Side-chain replacements in a minibinder against a Treponema methyltransferase

The surface covered by the binder was a mostly helical patch, edged by loops and a stretch of strand, on ribosomal RNA small subunit methyltransferase G from Treponema. It presented a mixture of nonpolar, polar and charged side chains to a helical minibinder of 67 residues. All structures and effects on binding were computational judgments about a predicted interface, not measurements.

Target sequence: MNEKLNEGLKKLGLEFSQNQISRIETYISCVLEFNKTYNLMKADSTDELTVNHILDSLAAAPSIASFIQKIQEKKNIASLQIADIGSGGGCPGIPLAVAFPEQNFMLVERMEKRCGFLESAVCKMNLSNVKVNCIQADLIKPESFDIEVFRAFHPFDSKNTKLLLRMLKKGGILAAYKARTEKISAEMESIKFLVPSYKKIKLEVPFLEDHERNLVVVEK

Starting binder: IDFDEDMERMPPEARRAFTRALMAAQSGRPGETNSEFLDRILRALERLAREGYGEDMARPLERLRAR

This is the structural model for those sequences.
């Protein structure tokens, strides 16, 4: 029984079924096993992985739920295409896909070994709403996604911002996990000619309340 | 309808209840109209209002009813 996961979900107001809990536990097991021979992500224990990666990813779930509702209403569609750009070890994409099983998720990752891990984990988790696309992001067709999420992909600069916006559908939403407000302000000022306005939403990560975490939101 | 401002106004406990309602309503139904979809959200928020979140749901309920 993962006590930090259970308590963290409660603090976030997320009610997971036993199936959802089991999927997260399977993912944790996959990460810890793979980490023995490949430095996939910084986590030495179940608790560290749960807090620093799973709960960090899920801290944005309330915001993501709001974005999904807004797009569902505007486009009169039930299932969205949501991408995790530069997914790495699968955060935030995999935790979010477990939270939103009726939405379609694509994990975009270019590194073959990471892609192999992601495909294996998704299979073991029985995550039918997730696909892995082992591709360089600039080869993705324009206007592919309703929502793009990313963590630690790259800072917002002119090149990366143009790429992210190109892959986004009209009316789509880009949501980036970031840390300190002053770094966010500097990054967003540097691309103001591409993104004249944005929202910053404070994320409350259970057991990391003393760490500043933010979601930077751009609407196309 | 954009609920971002409504969610920002809510205390954390009410915001969490609102989030659960949104996530539960996102199970799409084939052939469902936009109006029927919003009616499901309306009914979920009416339930929350009865469960003690009446003040917190007042503004989003007013906006849904005014549509």

Every replacement was made in the binder and compared with the template, meaning the best design up to that point. The starting binder was the first template.

1. Tryptophan in place of Leu22 was predicted to hurt binding. The leucine, in helix 2, had grazed target Ala65, Ser66 and Gln69, whereas the variant could not be placed reliably on the target. The large indole ring may have lacked room so near the target helix.

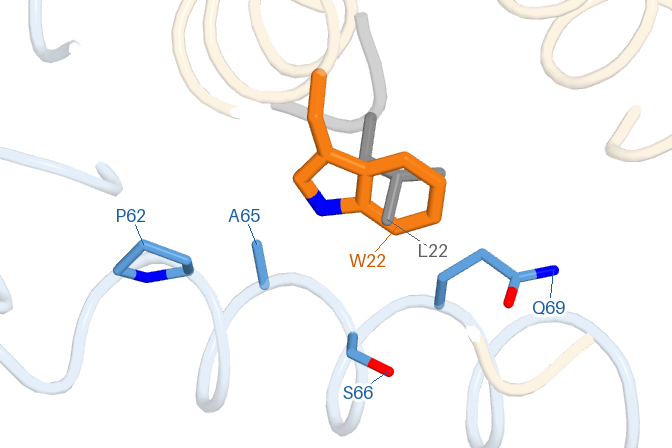
Tryptophan in place of Leu22, with the old side chain gray, the new one orange, and target Pro62, Ala65, Ser66 and Gln69 blue. Throughout, dashed lines are the polar contacts of just the one model drawn; the text follows the consensus of the predictions, so the two can differ.

2. The variant with asparagine in place of Phe3, modelled with the target, was seemingly a weaker binder. The phenylalanine, in helix 1, had rested against target Gln69, and without it the binder's position was uncertain. A small amide probably could not supply the ring's broad packing surface.

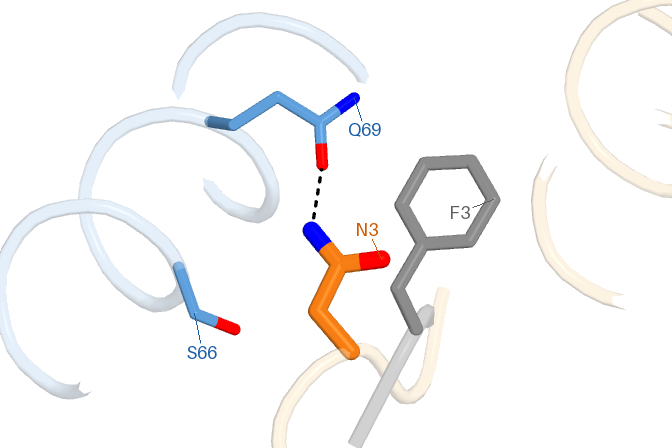
Asparagine in place of Phe3, with target Ser66 and Gln69.

3. With glutamine in place of Asp2, predicted affinity decreased. The aspartate, in the binder's opening loop, had formed a salt bridge with target Lys70. Losing the charge was a plausible cause, although the variant gave no dependable complex to inspect.

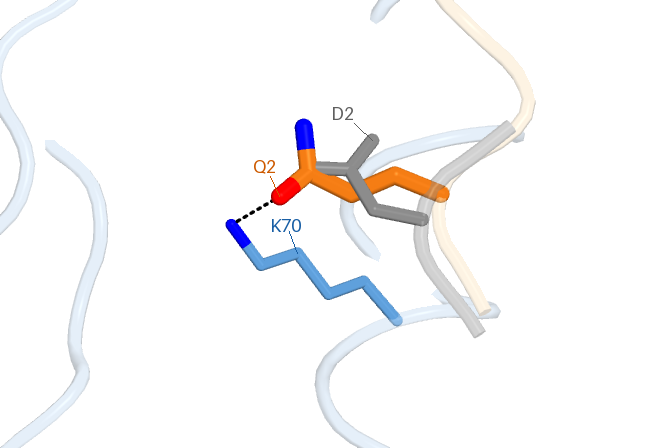
Glutamine in place of Asp2, with target Lys70.

4. Given leucine in place of Gln26, binding was expected to be greatly improved. The glutamine, in helix 2, had touched target Ile68 and hydrogen-bonded to the backbone of Ala65. Leucine gave up that bond but nestled among target Ala65, Ile68, Gln69 and Phe100, suggesting that this largely nonpolar site preferred a hydrocarbon side chain. Nearby, binder Leu22 settled against target Ser66. This variant became the template.

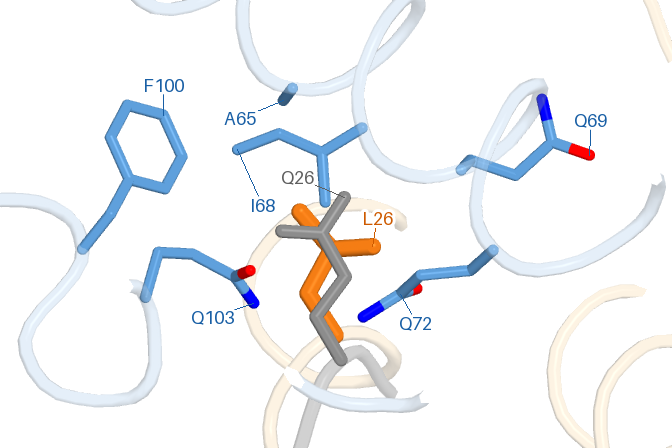
Leucine in place of Gln26, with target Ala65, Ile68, Gln69 and Phe100.

5. Arginine in place of Leu22, together with methionine in place of Leu26, was predicted to hurt binding severely. Arginine hydrogen-bonded to target Gln69 but lost contact with Ala65, while methionine kept target Ala65 and Ile68 but lost Gln69 and Phe100. Poorer nonpolar packing was the likely cost, though the blame could not be divided between the replacements.

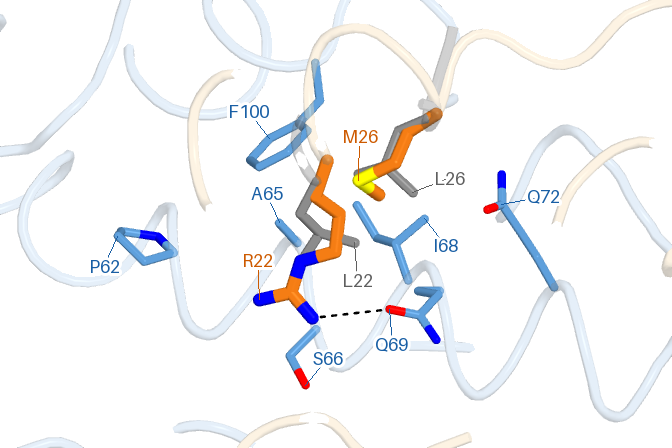
Arginine in place of Leu22 and methionine in place of Leu26, with target Ala65, Ser66, Ile68, Gln69 and Phe100.

6. Modelled with glutamine in place of Asn34, the design appeared to be a weaker binder. The asparagine, in helix 3, had lain against target Glu73 and Asn76 and hydrogen-bonded to the Glu73 backbone. Glutamine still touched Glu73 but lost that bond, while its own backbone bonded to target Asn76. The extra methylene may have carried the amide past its partner.

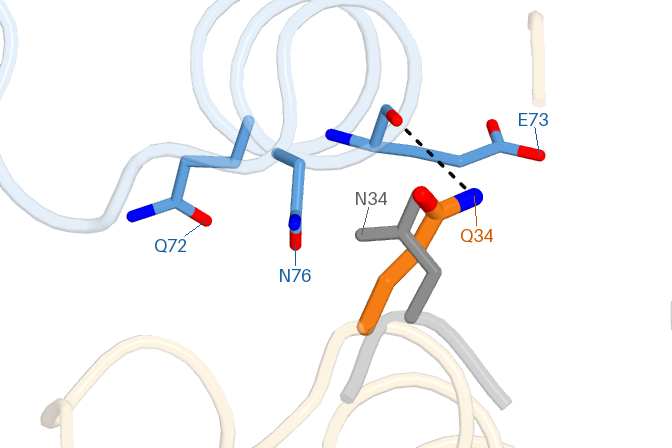
Glutamine in place of Asn34, with target Gln72, Glu73 and Asn76.

7. As a result of tyrosine in place of Met7, computed affinity fell sharply. The methionine, in helix 1, had fitted against target Pro62, which tyrosine scarcely reached. Binder Leu22 also lost its contact with target Ser66, so the rigid ring may have disturbed the neighboring packing.

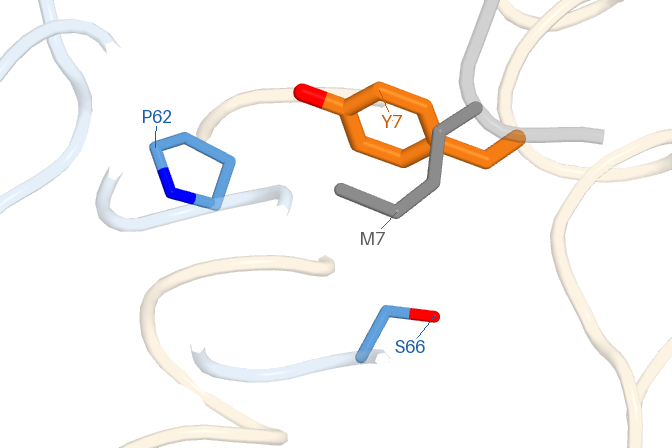
Tyrosine in place of Met7, with target Pro62 and Ser66.

8. Given isoleucine in place of Phe37, binding was expected to be essentially unaltered. The phenylalanine, in helix 3, had leaned on target Gln69, while isoleucine only brushed target Gln72. The ring seemed dispensable, although a new salt bridge from binder Arg67 to target Glu73 may have offset losses elsewhere. The template stayed as it was.

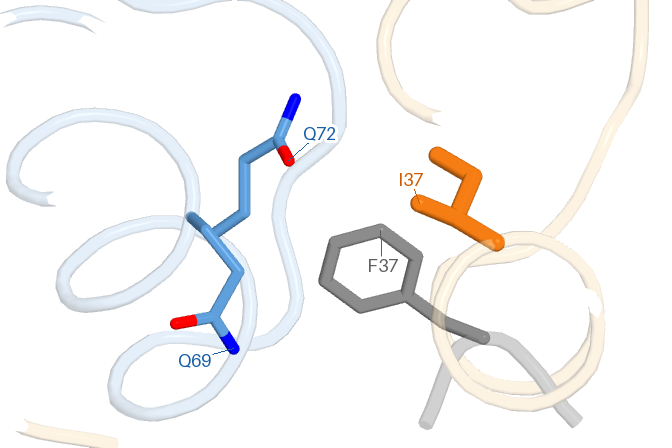
Isoleucine in place of Phe37, with target Gln69 and Gln72.

9. Glutamine in place of Leu22 was predicted to hurt binding badly. In the template, leucine covered target Ala65, Ser66 and Gln69, but the variant found no convincing placement. Since glutamine was of similar size, its polarity and unbranched shape were likelier causes than crowding.

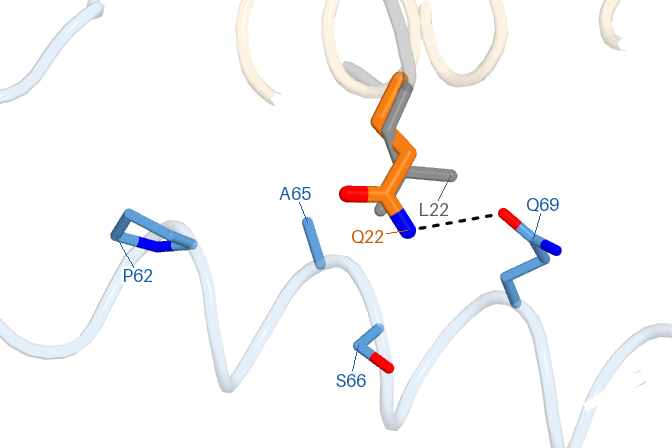
Glutamine in place of Leu22, with target Pro62, Ala65, Ser66 and Gln69.

10. The variant with glutamine in place of Leu22 and histidine in place of Gly28 was modelled as a far weaker binder. The backbone of the glycine, in a loop, had hydrogen-bonded to target Glu102, but the new complex was too uncertain to reveal that bond's fate. Binder Gln22 alone had already brought a large predicted loss, so the histidine's own effect remained unknown.

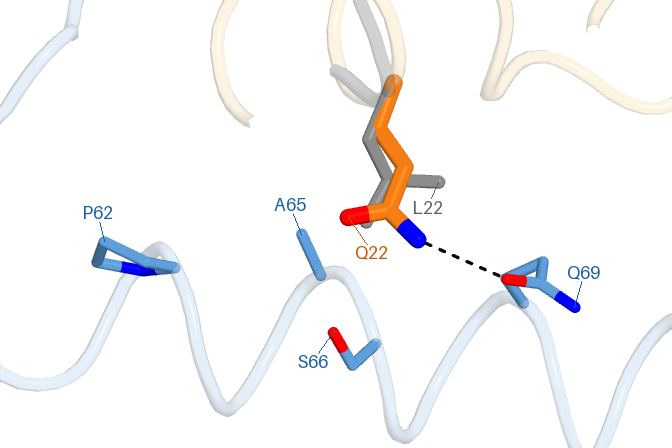
Glutamine in place of Leu22 in the double variant, with target Pro62, Ala65, Ser66 and Gln69.

11. With methionine in place of Ile1 and phenylalanine in place of Met57, predicted affinity held about level. The binder's first residue kept its backbone hydrogen bond to target Glu73 and lost the one to Gln69. Position 57, in helix 4, had no lasting contact with the target in either form. Neither side chain seemed central to the interface, and neither replacement was carried forward.

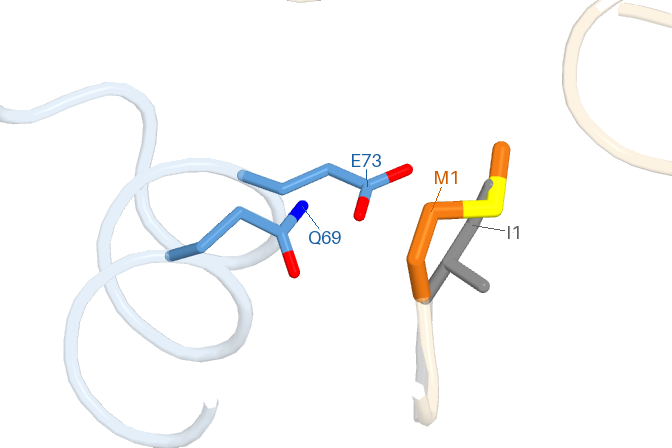
Methionine in place of Ile1, with target Gln69 and Glu73.

12. Given arginine in place of Phe37, improved binding was expected. Arginine traded the ring's contact with target Gln69 for packing and a hydrogen bond with Gln72, and binder Asn34 gained a bond to the backbone of that same target residue. A long hydrogen-bond donor apparently suited this polar edge better than either phenylalanine or isoleucine. This variant, carrying Leu26 and Arg37, became the template.

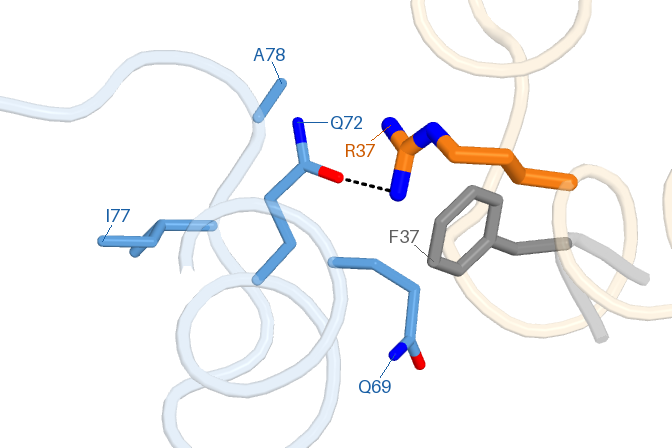
Arginine in place of Phe37, with target Gln69, Gln72, Ile77 and Ala78.

13. Histidine in place of Met7 was predicted to hurt binding greatly. Like tyrosine, histidine made only glancing contact with target Pro62, and binder Asp4 and Glu8 lost their contacts with target Phe67 and Ile201, respectively. Both results suggested that a flexible nonpolar chain fitted the proline better than a ring bearing polar atoms.

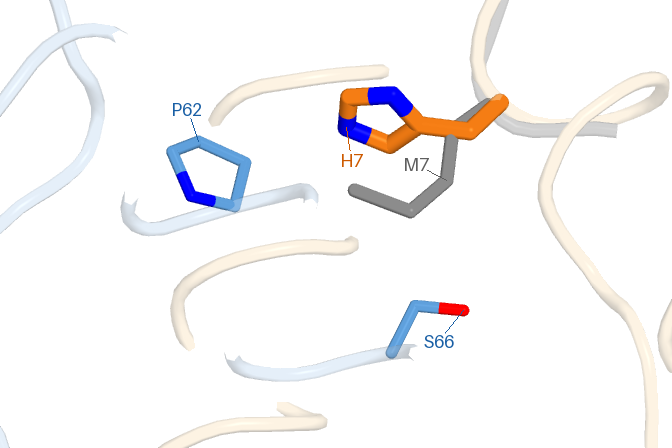
Histidine in place of Met7, with target Pro62 and Ser66.

14. The variant with valine in place of Asp4 and arginine in place of Ser27 was seemingly a stronger binder when modelled. In helix 1, valine gave up the aspartate's hydrogen bond to target Ser66 and salt bridge with Lys199, kept contact with Phe67 and added Ile201. In the loop after helix 2, serine had only skimmed target Glu102, whereas arginine lay against target Pro101 and hydrogen-bonded to Gln20. Nonpolar packing, longer polar reach or both could have explained the gain. Both replacements entered the template.

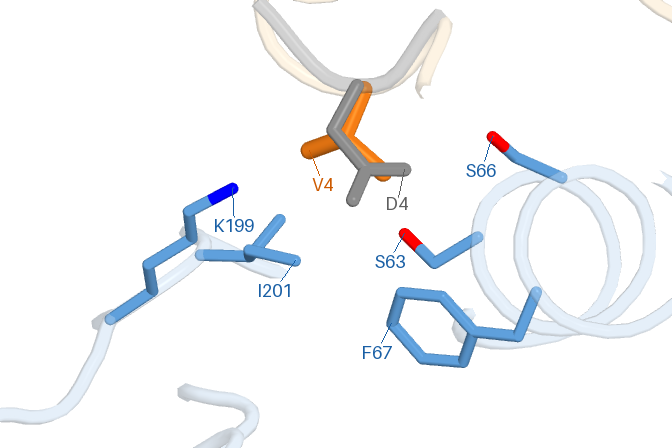
Valine in place of Asp4, with target Ser66, Phe67, Lys199 and Ile201.

15. As a result of tyrosine in place of Asn34, computed affinity decreased. The asparagine had hydrogen-bonded to target Asn76 and the Gln72 backbone. Tyrosine spread across target Gln72, Glu73, Asn76 and Ile77 and bonded to the backbones of Ile77 and Ala78. However, binder Asp2 lost its salt bridge with target Lys70, and binder Phe3 and Met23 lost packing against target Gln69 and Ala99, respectively. Accommodating the ring may have loosened the wider interface.

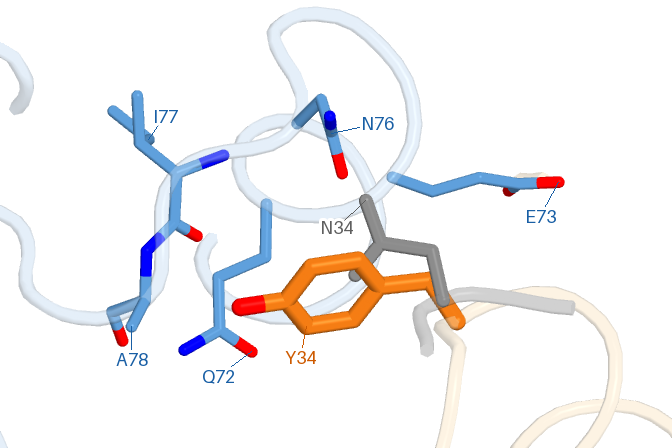
Tyrosine in place of Asn34, with target Gln72, Glu73, Asn76, Ile77 and Ala78.

16. Given arginine in place of Met23, binding was expected to be greatly diminished. The methionine, in helix 2, had sat among target Leu14, Ala99 and Phe100, and the variant yielded no trustworthy arrangement of the complex. Burying a charge in that nonpolar cluster was probably too costly.

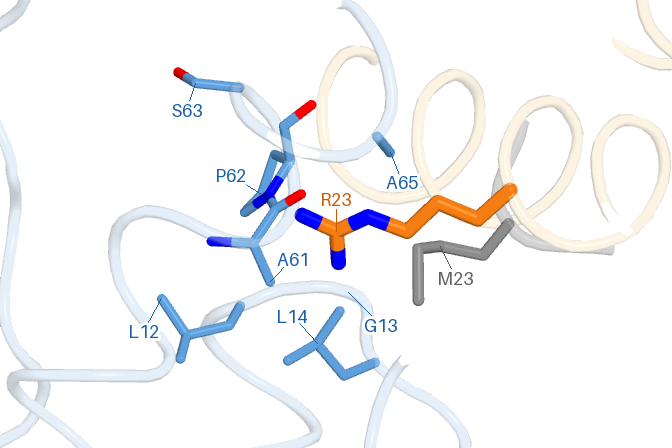
Arginine in place of Met23, laid onto the template's pose, with target Leu12, Gly13, Leu14, Pro62 and Ala65.

The best design overall came from trial 14 and differed from the start by Val4, Leu26, Arg27 and Arg37. Its interface was modelled with confidence, and its predicted binding was far better than that of the starting binder.

Final binder: IDFVEDMERMPPEARRAFTRALMAALRGRPGETNSERLDRILRALERLAREGYGEDMARPLERLRAR

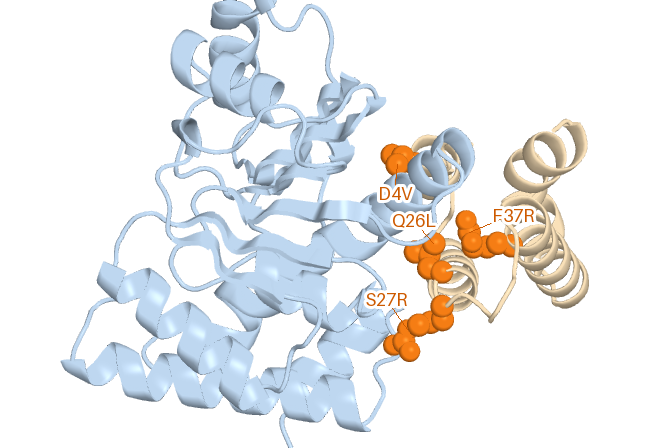
The whole final complex, with the target pale blue, the binder pale orange and the side chains that differ from the start as orange spheres.

Taken together, the predictions favored a nonpolar center of moderately sized side chains. Binder Leu22 and Leu26 covered the target helix from Ala65 to Gln69, Met23 met target Leu14, Ala99 and Phe100, and Met7 met target Pro62. Beside them, the predictions favored an acid at binder position 2 for target Lys70 and phenylalanine at position 3 for target Gln69. Near target Gln72 and Asn76, they favored the short amide of binder Asn34 and the long donor of Arg37. Binder Val4 and Arg27 were supported only as a pair. The replacements to avoid, by these predictions, were bulky or polar residues at binder position 22, arginine at 23, polar rings at 7 and larger side chains at 34, even when they added local contacts.